Side-chain replacements in a minibinder against Rrp41

The target was the archaeal exosome complex component Rrp41.

Target sequence: MSGHTDMVLVNEEGIRIDGRRTDEKRPIRIEAGVLKNADGSCYLEIGKNKVLCAVYGPRECRPRHLQDPTKAIIQCKYNMEAYSVTDRKRPGTDRRSVEISKLISEALSSVVQLELYPRASIDVYIEILQANAGTRCAGLTAASVALADAGIPMRDIVPAIACGKADDKVLLDLNKEEDNYGQADVPLAIVPSTDEIVLLQMDGNMTREELEYGLDMAFKAAHEVSDIQKDALRRRYTEISKKEGESDE

Starting binder sequence: MYQRFSLFRKGDDIHINFYDDDDDDDDDDFVTLDEFIEIIKSKFFPDYEVIYDDDGKSATFQKR

The two are predicted to dock like this:
């Protein structure tokens, strides 16, 4: 994808159009347990992105032909609402949503203890309510929280964030303009306890040195995102404990 | 921007797809496929062996 702009995305001092330094994430807000009818849920904001995730299961796998007799499967559906984007949607976006759904499912499958639930599915619905770049990372980050909120055993939470390049500068966490008019986008998801990579993509071009620097920056930031995810879950548990104590009295 | 690499986990293995097979590869400064693999292996998967698939479009990292 390419666009053209005369605007300076990153000035010579490394200040971006939204006022961030090159190594700075957008503001993040995460709330767990936001949907009463889901087994687990998460609402997430990062910059102008707004994401809602619902988790159901483990439950009977449907359709049955996808069933695995030895473990659960994760069925992820990543959807971008028509009102969430400023551009007109085209038929090709369904293929992108299917690809992203598969990537998120594979990443989450690597941390969920699926063998505990043979013949079941864990159904993960990700709705991008407002899109402003980095939505696959935002979706995966929210889905990881929603799975934990559902009480599904996982070996770790999964944070995701991207690095990239615009105006010949390596940047953390691209906004919409940087993604549209920039030079590279490199989304990353990790398992913080082991530093394993469970998703890594590269669009566009970087030199070797730029990629190494960008990955180091993204890894550090992913660990920070995991702390925000864990804080949201701790706040949710505190809320539940207070409500149960008051109700019992 | 066009997608060049996609790396994802599948079971105990790590899979990589490559998408940039044709073209205009005279820019010596951009990271190559071999450099991308080397960075990922050396920094993040040092205990994994890289096995390139015969189709030239994918590779697998397998733990030794």
């Amino acid at each position: 994808m390419s666009g053209h702009t005369d605007m300076v995305l990153v000035n010579e001092e490394g200040i971006r159009i939204d006022g961030r330094r090159t190594d700075e994430k957008r503001p993040i807000r995460i709330e767990a347990g936001v949907l009463k009818n889901a087994d687990g849920s998460c609402y997430l904001e990062i910059g102008k992105n707004k994401v809602l995730c619902a988790v159901y299961g483990p439950r009977e796998c449907r359709p049955r032909h996808l069933q695995d007799p030895t473990k659960a499967i994760i069925q992820c559906k990543y959807n971008m609402e028509a009102y969430s984007v400023t551009d007109r949607k085209r038929p090709g976006t369904d293929r992108r949503s299917v690809e992203i759904s598969k990537l998120i499912s594979e990443a989450l499958s690597s941390v969920v203890q699926l063998e505990l639930y043979p013949r079941a599915s864990i159904d993960v619905y990700i709705e991008i309510l407002q899109a402003n770049a980095g939505t696959r990372c935002a979706g995966l980050t929210a889905a990881s929280v929603a799975l934990a909120d559902a009480g599904i055993p996982m070996r770790d939470i999964v944070p995701a964030i991207a690095c990239g390049k615009a105006d010949d500068k390596v940047l953390l966490d691209l906004n919409k303009e940087e993604d549209n008019y920039g030079q590279a986008d490199v989304p990353l998801a990790i398992v913080p306890s082991t530093d394993e990579i469970v998703l890594l993509q590269m669009d566009g071009n970087m030199t070797r040195e730029e990629l190494e620097y960008g990955l180091d920056m993204a890894f550090k930031a992913a660990h920070e995102v995991s702390d925000i995810q864990k804080d949201a879950l701790r706040r949710r548990y505190t809320e539940i404990s207070k409500k149960e104590g008051e109700s019992d009295e | 921007m066009y997608q060049r690499f996609s790396l994802f986990r599948k079971g105990d293995d790590i899979h990589i797809n490559f998408y940039d097979d044709d073209d205009d590869d005279d820019d010596d400064d951009f990271v190559t496929l071999d450099e991308f693999i080397e960075i990922i292996k050396s920094k993040f998967f040092p205990d994994y062996e890289v096995i390139y698939d015969d189709d030239g479009k994918s590779a697998t990292f397998q733990k030794r």

All structures and binding outcomes here came from prediction, not measurement.

The first mutant changed binder Gln3 to Tyr, Phe5 to Val, Phe8 to His and Val31 to Glu. The first three had rested against target Asp203, Met202 and Leu103, respectively, and Val31 against Met202, Arg208 and Leu211. The mutant was flagged as probably far looser in predicted binding than the starting design, which remained the current lead. The binder shifted, and Glu31 found no stable partner. A charge at a largely hydrophobic site was a plausible cause, though it was not isolated.

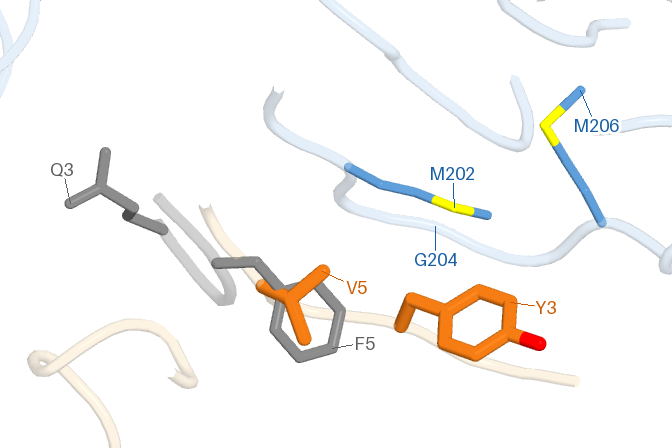
Gln3 to Tyr and Phe5 to Val near target Met202, Gly204 and Met206, with old side chains gray, new ones orange and target residues blue. These views use one predicted model apiece and draw its polar contacts as dashes; some don't hold up in repeat predictions, and the text doesn't count them.

Next, Tyr2 went to Asn, Gln3 to Arg, Phe5 to Met and Glu35 to Gln. The originals had contacted target Gly204, Asp203, Met202 and Arg208, in that order. Set against the current lead, this was a much weaker binder in the model. Met5 still held target Met202, but Asn2 and Gln35 made no lasting contact, and binder Arg4 lost its hydrogen bonds to Met202 and Asn205. Disturbed pairing between binder and target strands may have contributed.

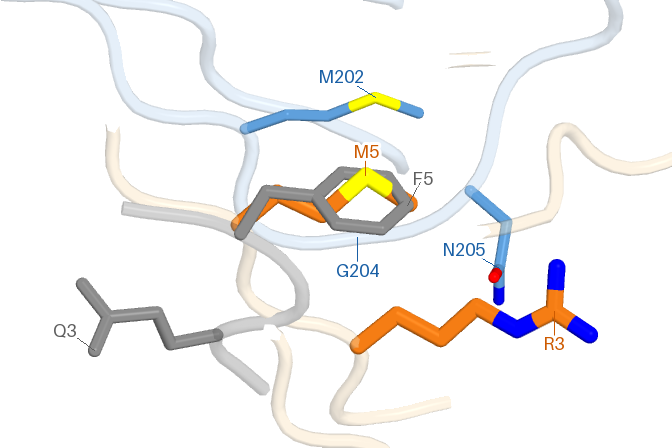
Gln3 to Arg and Phe5 to Met beside target Met202, Gly204 and Asn205.

The third mutant took Met1 to Gly, Tyr2 to Gly and Ser6 to Leu. Met1 had nestled among target Asp179, Gln183, Ala184, Asp185, Asp203 and Gly204, while Tyr2 and Ser6 had hydrogen-bonded to Gly204 and Gln201. Predicted affinity was reduced. The glycines largely let go, whereas Leu6 settled against target Leu103 and Gln201. The more flexible, less anchored terminus seemed the likelier cost.

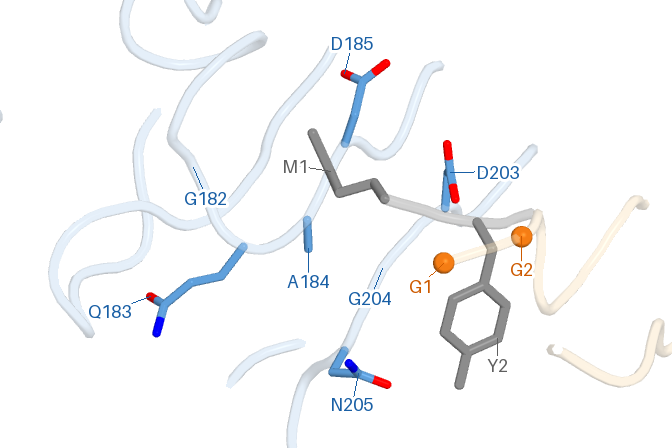
Met1 to Gly and Tyr2 to Gly near target Gln183, Ala184, Asp185, Asp203 and Gly204.

Gln3 to Arg and Ser6 to His were then combined with Arg9 to Leu and Phe44 to Met. Arg9, on the binder's first strand, had touched target Ser110 and Val198 and formed a salt bridge with Glu196; Phe44, on its helix, had met target Ile197 and Phe219. Binding, as far as the model could tell, was greatly reduced. Leu9 retained only Val198, and Met44 just grazed Ile197. Losing the salt bridge and aromatic packing probably hurt.

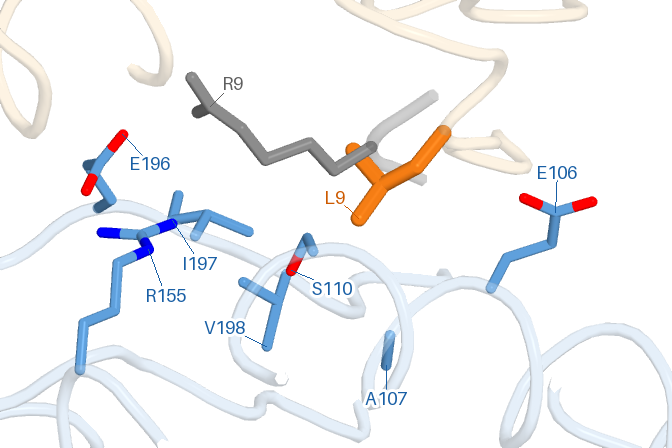
Arg9 to Leu among target Ser110, Arg155, Glu196 and Val198.

The fifth mutant changed Met1 to Ile, Arg9 to Met, Glu35 to Tyr and Phe45 to Leu. Their target partners had included Asp179, Glu196, Arg208 and Ile197, respectively. The prediction was that binding would weaken sharply if these were introduced. The binder could not be placed reliably, so no contacts explained the loss.

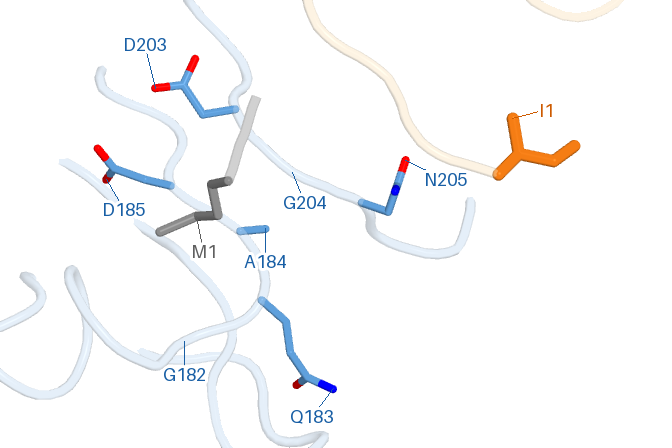
Met1 to Ile near target Gln183, Ala184, Asp185 and Asp203.

Lys10 to Val, Phe30 to Leu and Glu35 to Arg followed. Lys10 had only brushed target Glu106, while Phe30 had leaned on Asn205 and Glu35 on Arg208. The computed change in binding was a large decrease. No dependable binding geometry emerged. Repulsion between binder Arg35 and target Arg208 was conceivable, but only a guess.

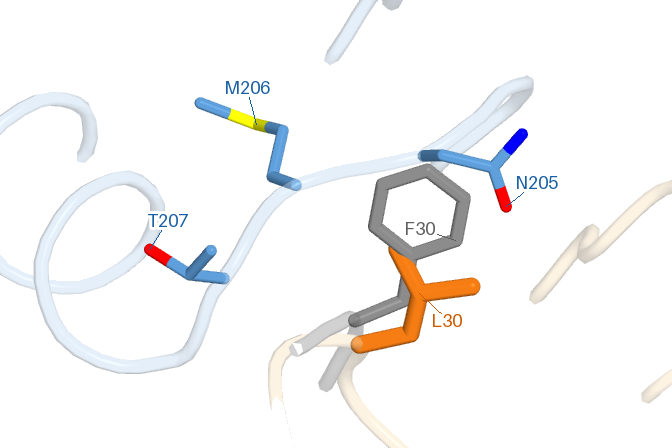
Phe30 to Leu beside target Asn205, Met206 and Thr207.

The seventh mutant took Met1 to Leu, Gln3 to Phe, Phe5 to Tyr and Ile39 to Val. Met1 and Gln3 had shared target Asp203, Phe5 had covered Met202, and Ile39 had touched Arg208 and Glu212. The model flagged it as probably much looser than the current lead. Its position on the target was too uncertain to suggest a cause.

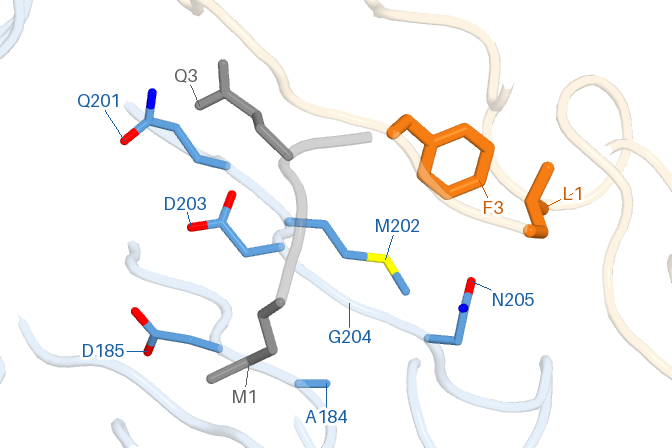
Met1 to Leu and Gln3 to Phe near target Asp185, Gln201, Met202 and Asp203.

Then came Arg4 to Trp, Phe5 to Val, Phe30 to Thr and Phe44 to Leu. Arg4 and Phe5 had paired with the backbone of target Met202, Phe30 had touched Asn205, and Phe44 had met Ile197 and Phe219. Compared with the current lead, this was predicted to be a far weaker binder. No trustworthy complex resulted, leaving the loss of aromatic packing as an untested explanation.

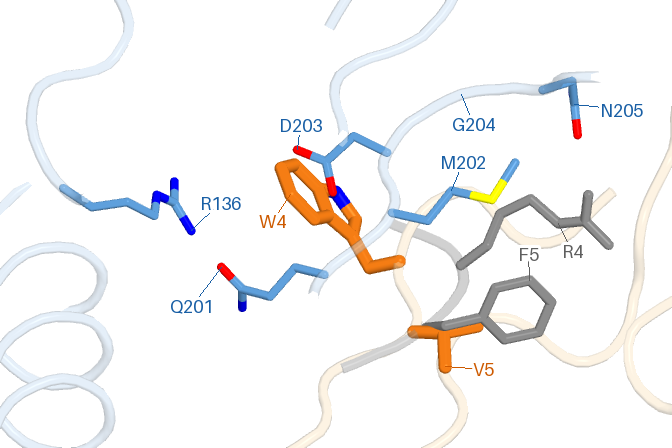
Arg4 to Trp and Phe5 to Val near target Arg136, Met202 and Asn205.

The ninth mutant changed Leu7 to Ile, Glu35 to Tyr and Phe36 to Trp. Leu7 had lain against target Ile197 and Leu200, Glu35 against Arg208, and Phe36 against Leu200 and Leu211. Modelled affinity was heavily reduced. The binder had no clear placement. The hydrophobic patch might be sensitive to side-chain shape, but there were no contacts to confirm this.

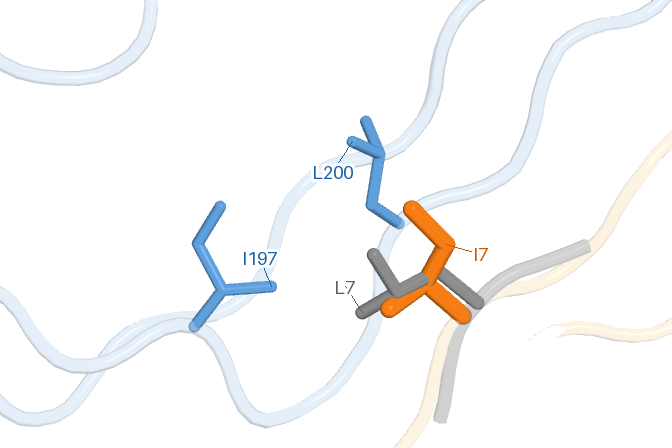
Leu7 to Ile beside target Ile197 and Leu200.

Val31 to Gln, Phe36 to Val and Glu38 to Gln were tried together. Val31 and Phe36 had covered target Leu200, Met202 and Leu211 between them, and Glu38 had formed a salt bridge with Arg208. Binding appeared much reduced in the prediction. The binder moved, and none of the new residues kept a steady hold. Poorer hydrophobic coverage and the missing charge probably both mattered.

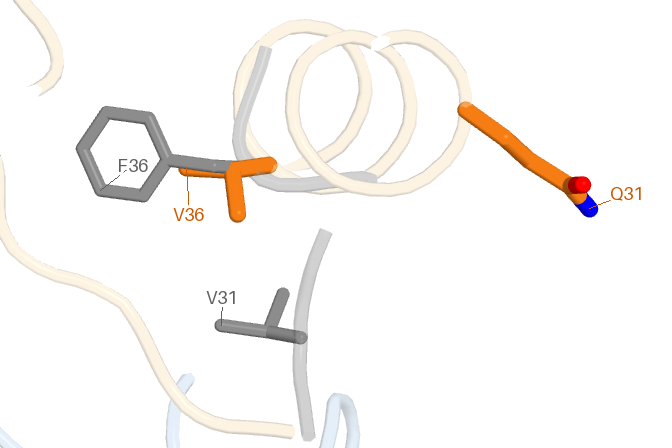
Val31 to Gln and Phe36 to Val, with no target residue near enough to draw.

The eleventh mutant took Ile14 to Val, Val31 to Tyr and Phe44 to Glu. Ile14 had skimmed target Ile197, Val31 had sat by Met202 and Leu211, and Phe44 by Ile197 and Phe219. With these introduced, binding was expected to weaken greatly. The model gave no reliable arrangement, so crowding by Tyr31 and an acid facing hydrophobic residues remained chemical guesses.

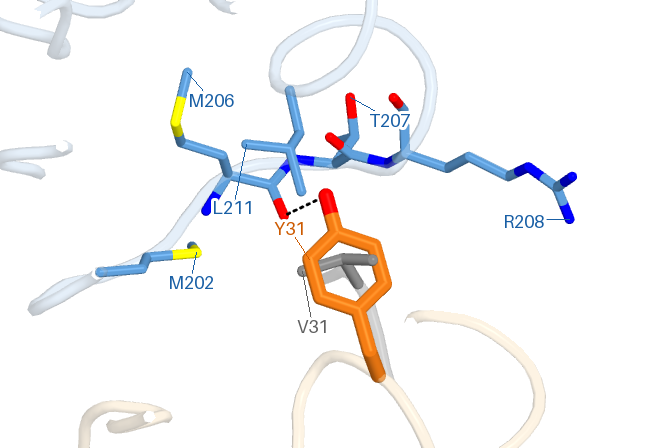
Val31 to Tyr among target Met202, Met206, Arg208 and Leu211.

Next, Met1 went to Ala, Phe5 to Tyr, Glu35 to Gln and Lys43 to Arg. Met1 had occupied the patch around target Ala184, Phe5 and Glu35 had touched Met202 and Arg208, and Lys43 had paired with Asp216. The predicted change in binding was a decrease. Tyr5 and Arg43 preserved the old interactions, but Ala1 scarcely reached the target and Gln35 disengaged. The shortened first side chain was a possible cause.

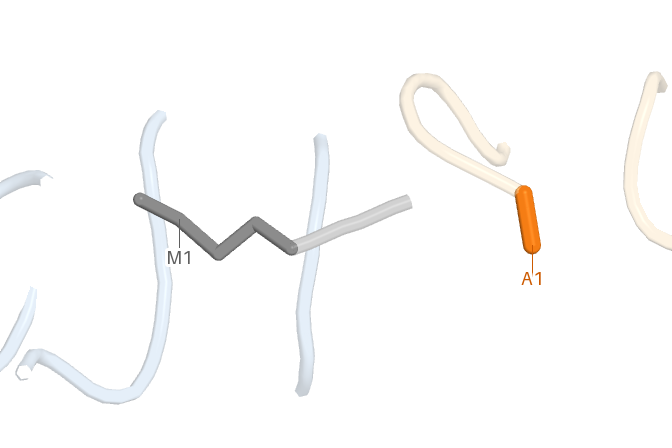
Met1 to Ala, with no target residue within drawing range.

The thirteenth mutant changed Met1 to Gly, Phe8 to Leu and Lys10 to Arg. Met1 had filled the same patch, Phe8 had touched target Leu103, and Lys10 had grazed Glu106. It was flagged as likely far looser in modelled binding. Leu8 and Arg10 behaved much as their predecessors had, but the terminus rearranged: binder Gln3 took over Tyr2's bond to target Gly204, and binder Arg4 lost its bond to Met202. This suggested an effect of the glycine.

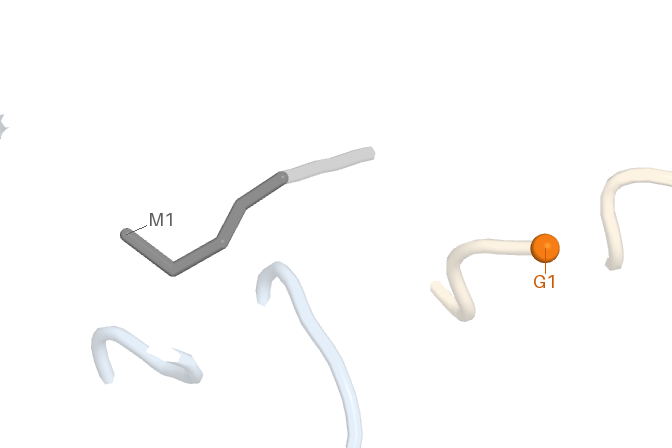
Met1 to Gly, with no target residue close enough to appear.

Met1 to Arg was then joined by Gln3 to Glu and Phe30 to Tyr, at positions that had touched target Asp179, Asp203 and Asn205, respectively. Against the current lead, the mutant was computed to be a weaker binder. Arg1 formed a salt bridge with target Asp179, and Tyr30 reached Met206. Glu3 hydrogen-bonded to target Gln201 but lay near Glu99, and that repulsion may have outweighed the gains.

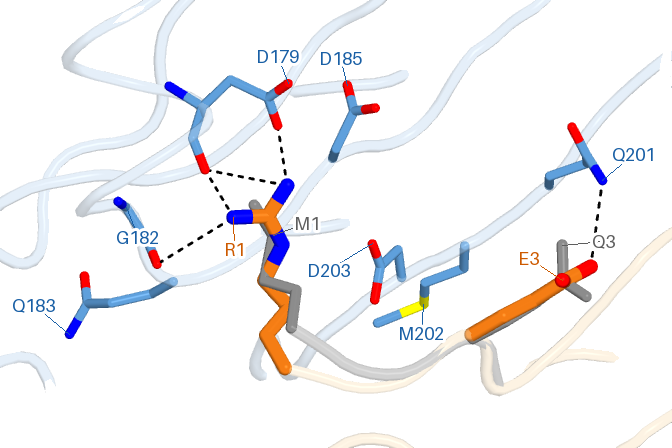
Met1 to Arg and Gln3 to Glu near target Asp179, Gln183, Gln201 and Asp203.

The fifteenth mutant took Met1 to Arg, Lys10 to Arg and Ile39 to Leu. Met1 had sat by target Ala184, Lys10 at the fringe of Glu106, and Ile39 against Arg208 and Glu212. Predicted affinity was essentially unchanged, and the current lead was kept. Arg1 hardly engaged and binder Arg4 lost its backbone bond to target Met202, but Arg10 paired with target Glu106, despite nearby Lys102, and Leu39 added target Leu211. Gains and losses may have cancelled.

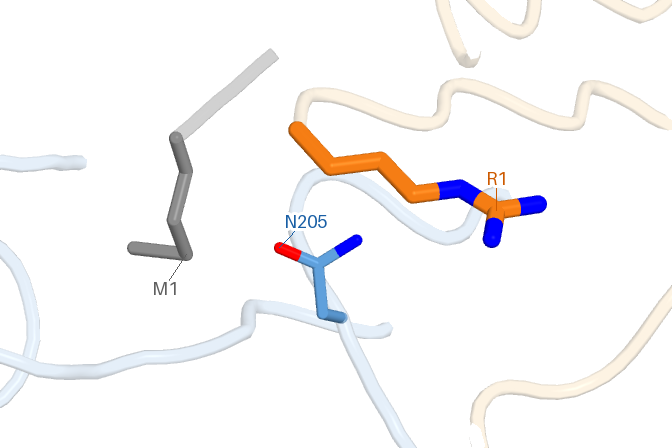
Met1 to Arg beside target Asn205.

Val31 to Ile, Glu38 to Asp and Ile39 to Leu came next. All three originals had contacted target Arg208, with Val31 also on Met202 and Leu211, and Ile39 on Glu212. Binding improved, at least in prediction, and this mutant became the current lead. Ile31 kept the backbone bond to target Met206, and Asp38 kept the salt bridge with Arg208. Leu39 took over the contact with target Leu211, and binder Lys43 gained a salt bridge with Glu212. Similar chemistry in new shapes may have fitted the target helix better, though no single replacement could be credited.

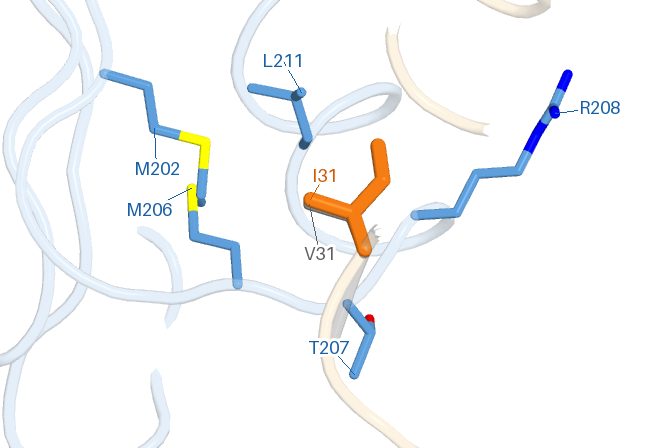
Val31 to Ile among target Met202, Met206, Arg208 and Leu211.

On that background, Arg9 went to Ser, Ile31 back to Val and Lys43 to Tyr. Arg9 had paired with target Glu196, Ile31 had touched Met202 and Arg208, and Lys43 had bridged Glu212 and Asp216. Introducing these was predicted to weaken binding severely. Val31 matched the contacts of Ile31, but Ser9 made only glancing contact and Tyr43 offered just a hydrogen bond to target Asp216. The lost positive charges were the likeliest reason.

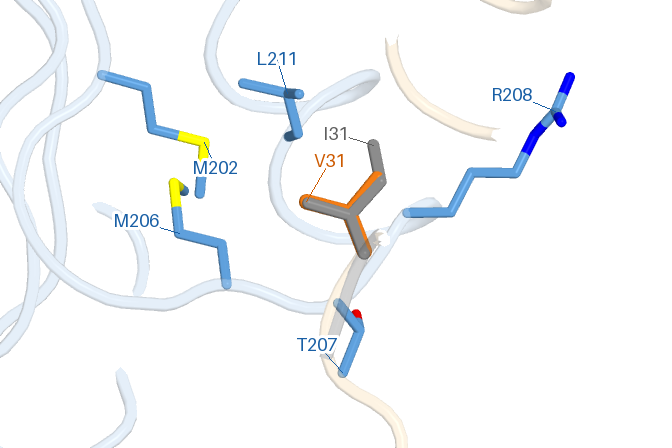
Ile31 to Val among target Met202, Met206, Arg208 and Leu211.

The eighteenth mutant changed Ser6 to Leu, Arg9 to Lys, Phe30 to Asp and Phe45 to Tyr. Their target partners had included Gln201, Glu196, Asn205 and Ile197, respectively. The computed change in binding was an increase, making this the current lead. Leu6 lay against target Leu103 and Gln201, Asp30 stayed on Asn205, and Tyr45 hydrogen-bonded to the backbone of Ile197. Lys9 kept the Glu196 salt bridge without arginine's close approach to target Arg155. Added packing, the new hydrogen bond and less repulsion could each have helped, but none was tested alone.

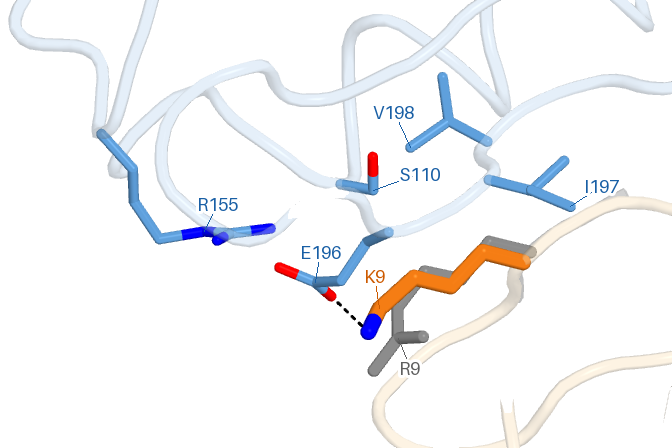
Arg9 to Lys among target Ser110, Arg155, Glu196 and Val198.

That mutant was the best predicted binder overall. It carried Val31 to Ile, Glu38 to Asp and Ile39 to Leu, together with Ser6 to Leu, Arg9 to Lys, Phe30 to Asp and Phe45 to Tyr.

Final binder sequence: MYQRFLLFKKGDDIHINFYDDDDDDDDDDDITLDEFIDLIKSKFYPDYEVIYDDDGKSATFQKR

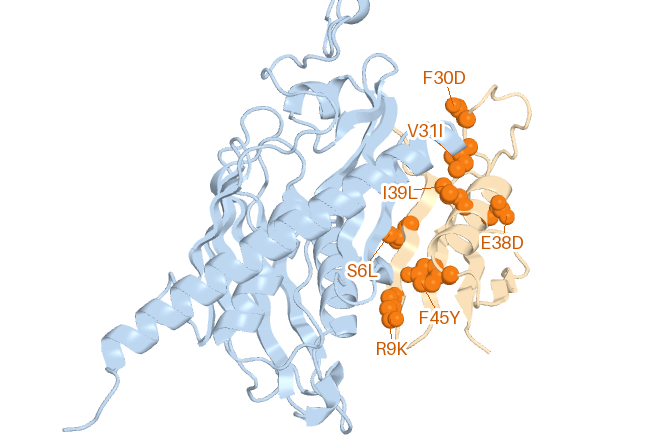
The final complex, with the target pale blue, the binder pale orange and side chains that differ from the start as orange spheres.

The predictions favored a binder strand that paired with the target backbone at Leu200 and Met202, supported by hydrophobic side chains. Binder Phe5, Leu7, Ile31, Phe36, Leu39 and Phe44 covered target Ile197, Leu200, Met202, Leu211, Leu215 and Phe219. Around that surface they favored complementary charges: lysine at binder position 9 for target Glu196, an acid at 38 for Arg208, and a base at 43 for Glu212 and Asp216. The best design also kept Met1 as a terminal anchor, with leucine at 6 reaching target Leu103 and tyrosine at 45 bonding to the Ile197 backbone.

The predictions disfavored mutants with polar or bulky residues at binder position 31, glycine or alanine at 1, an acid at 3, no positive charge at 9 or 43, or a replaced phenylalanine at 5, 36 or 44. Because replacements always came in groups, each of these preferences remained an inference.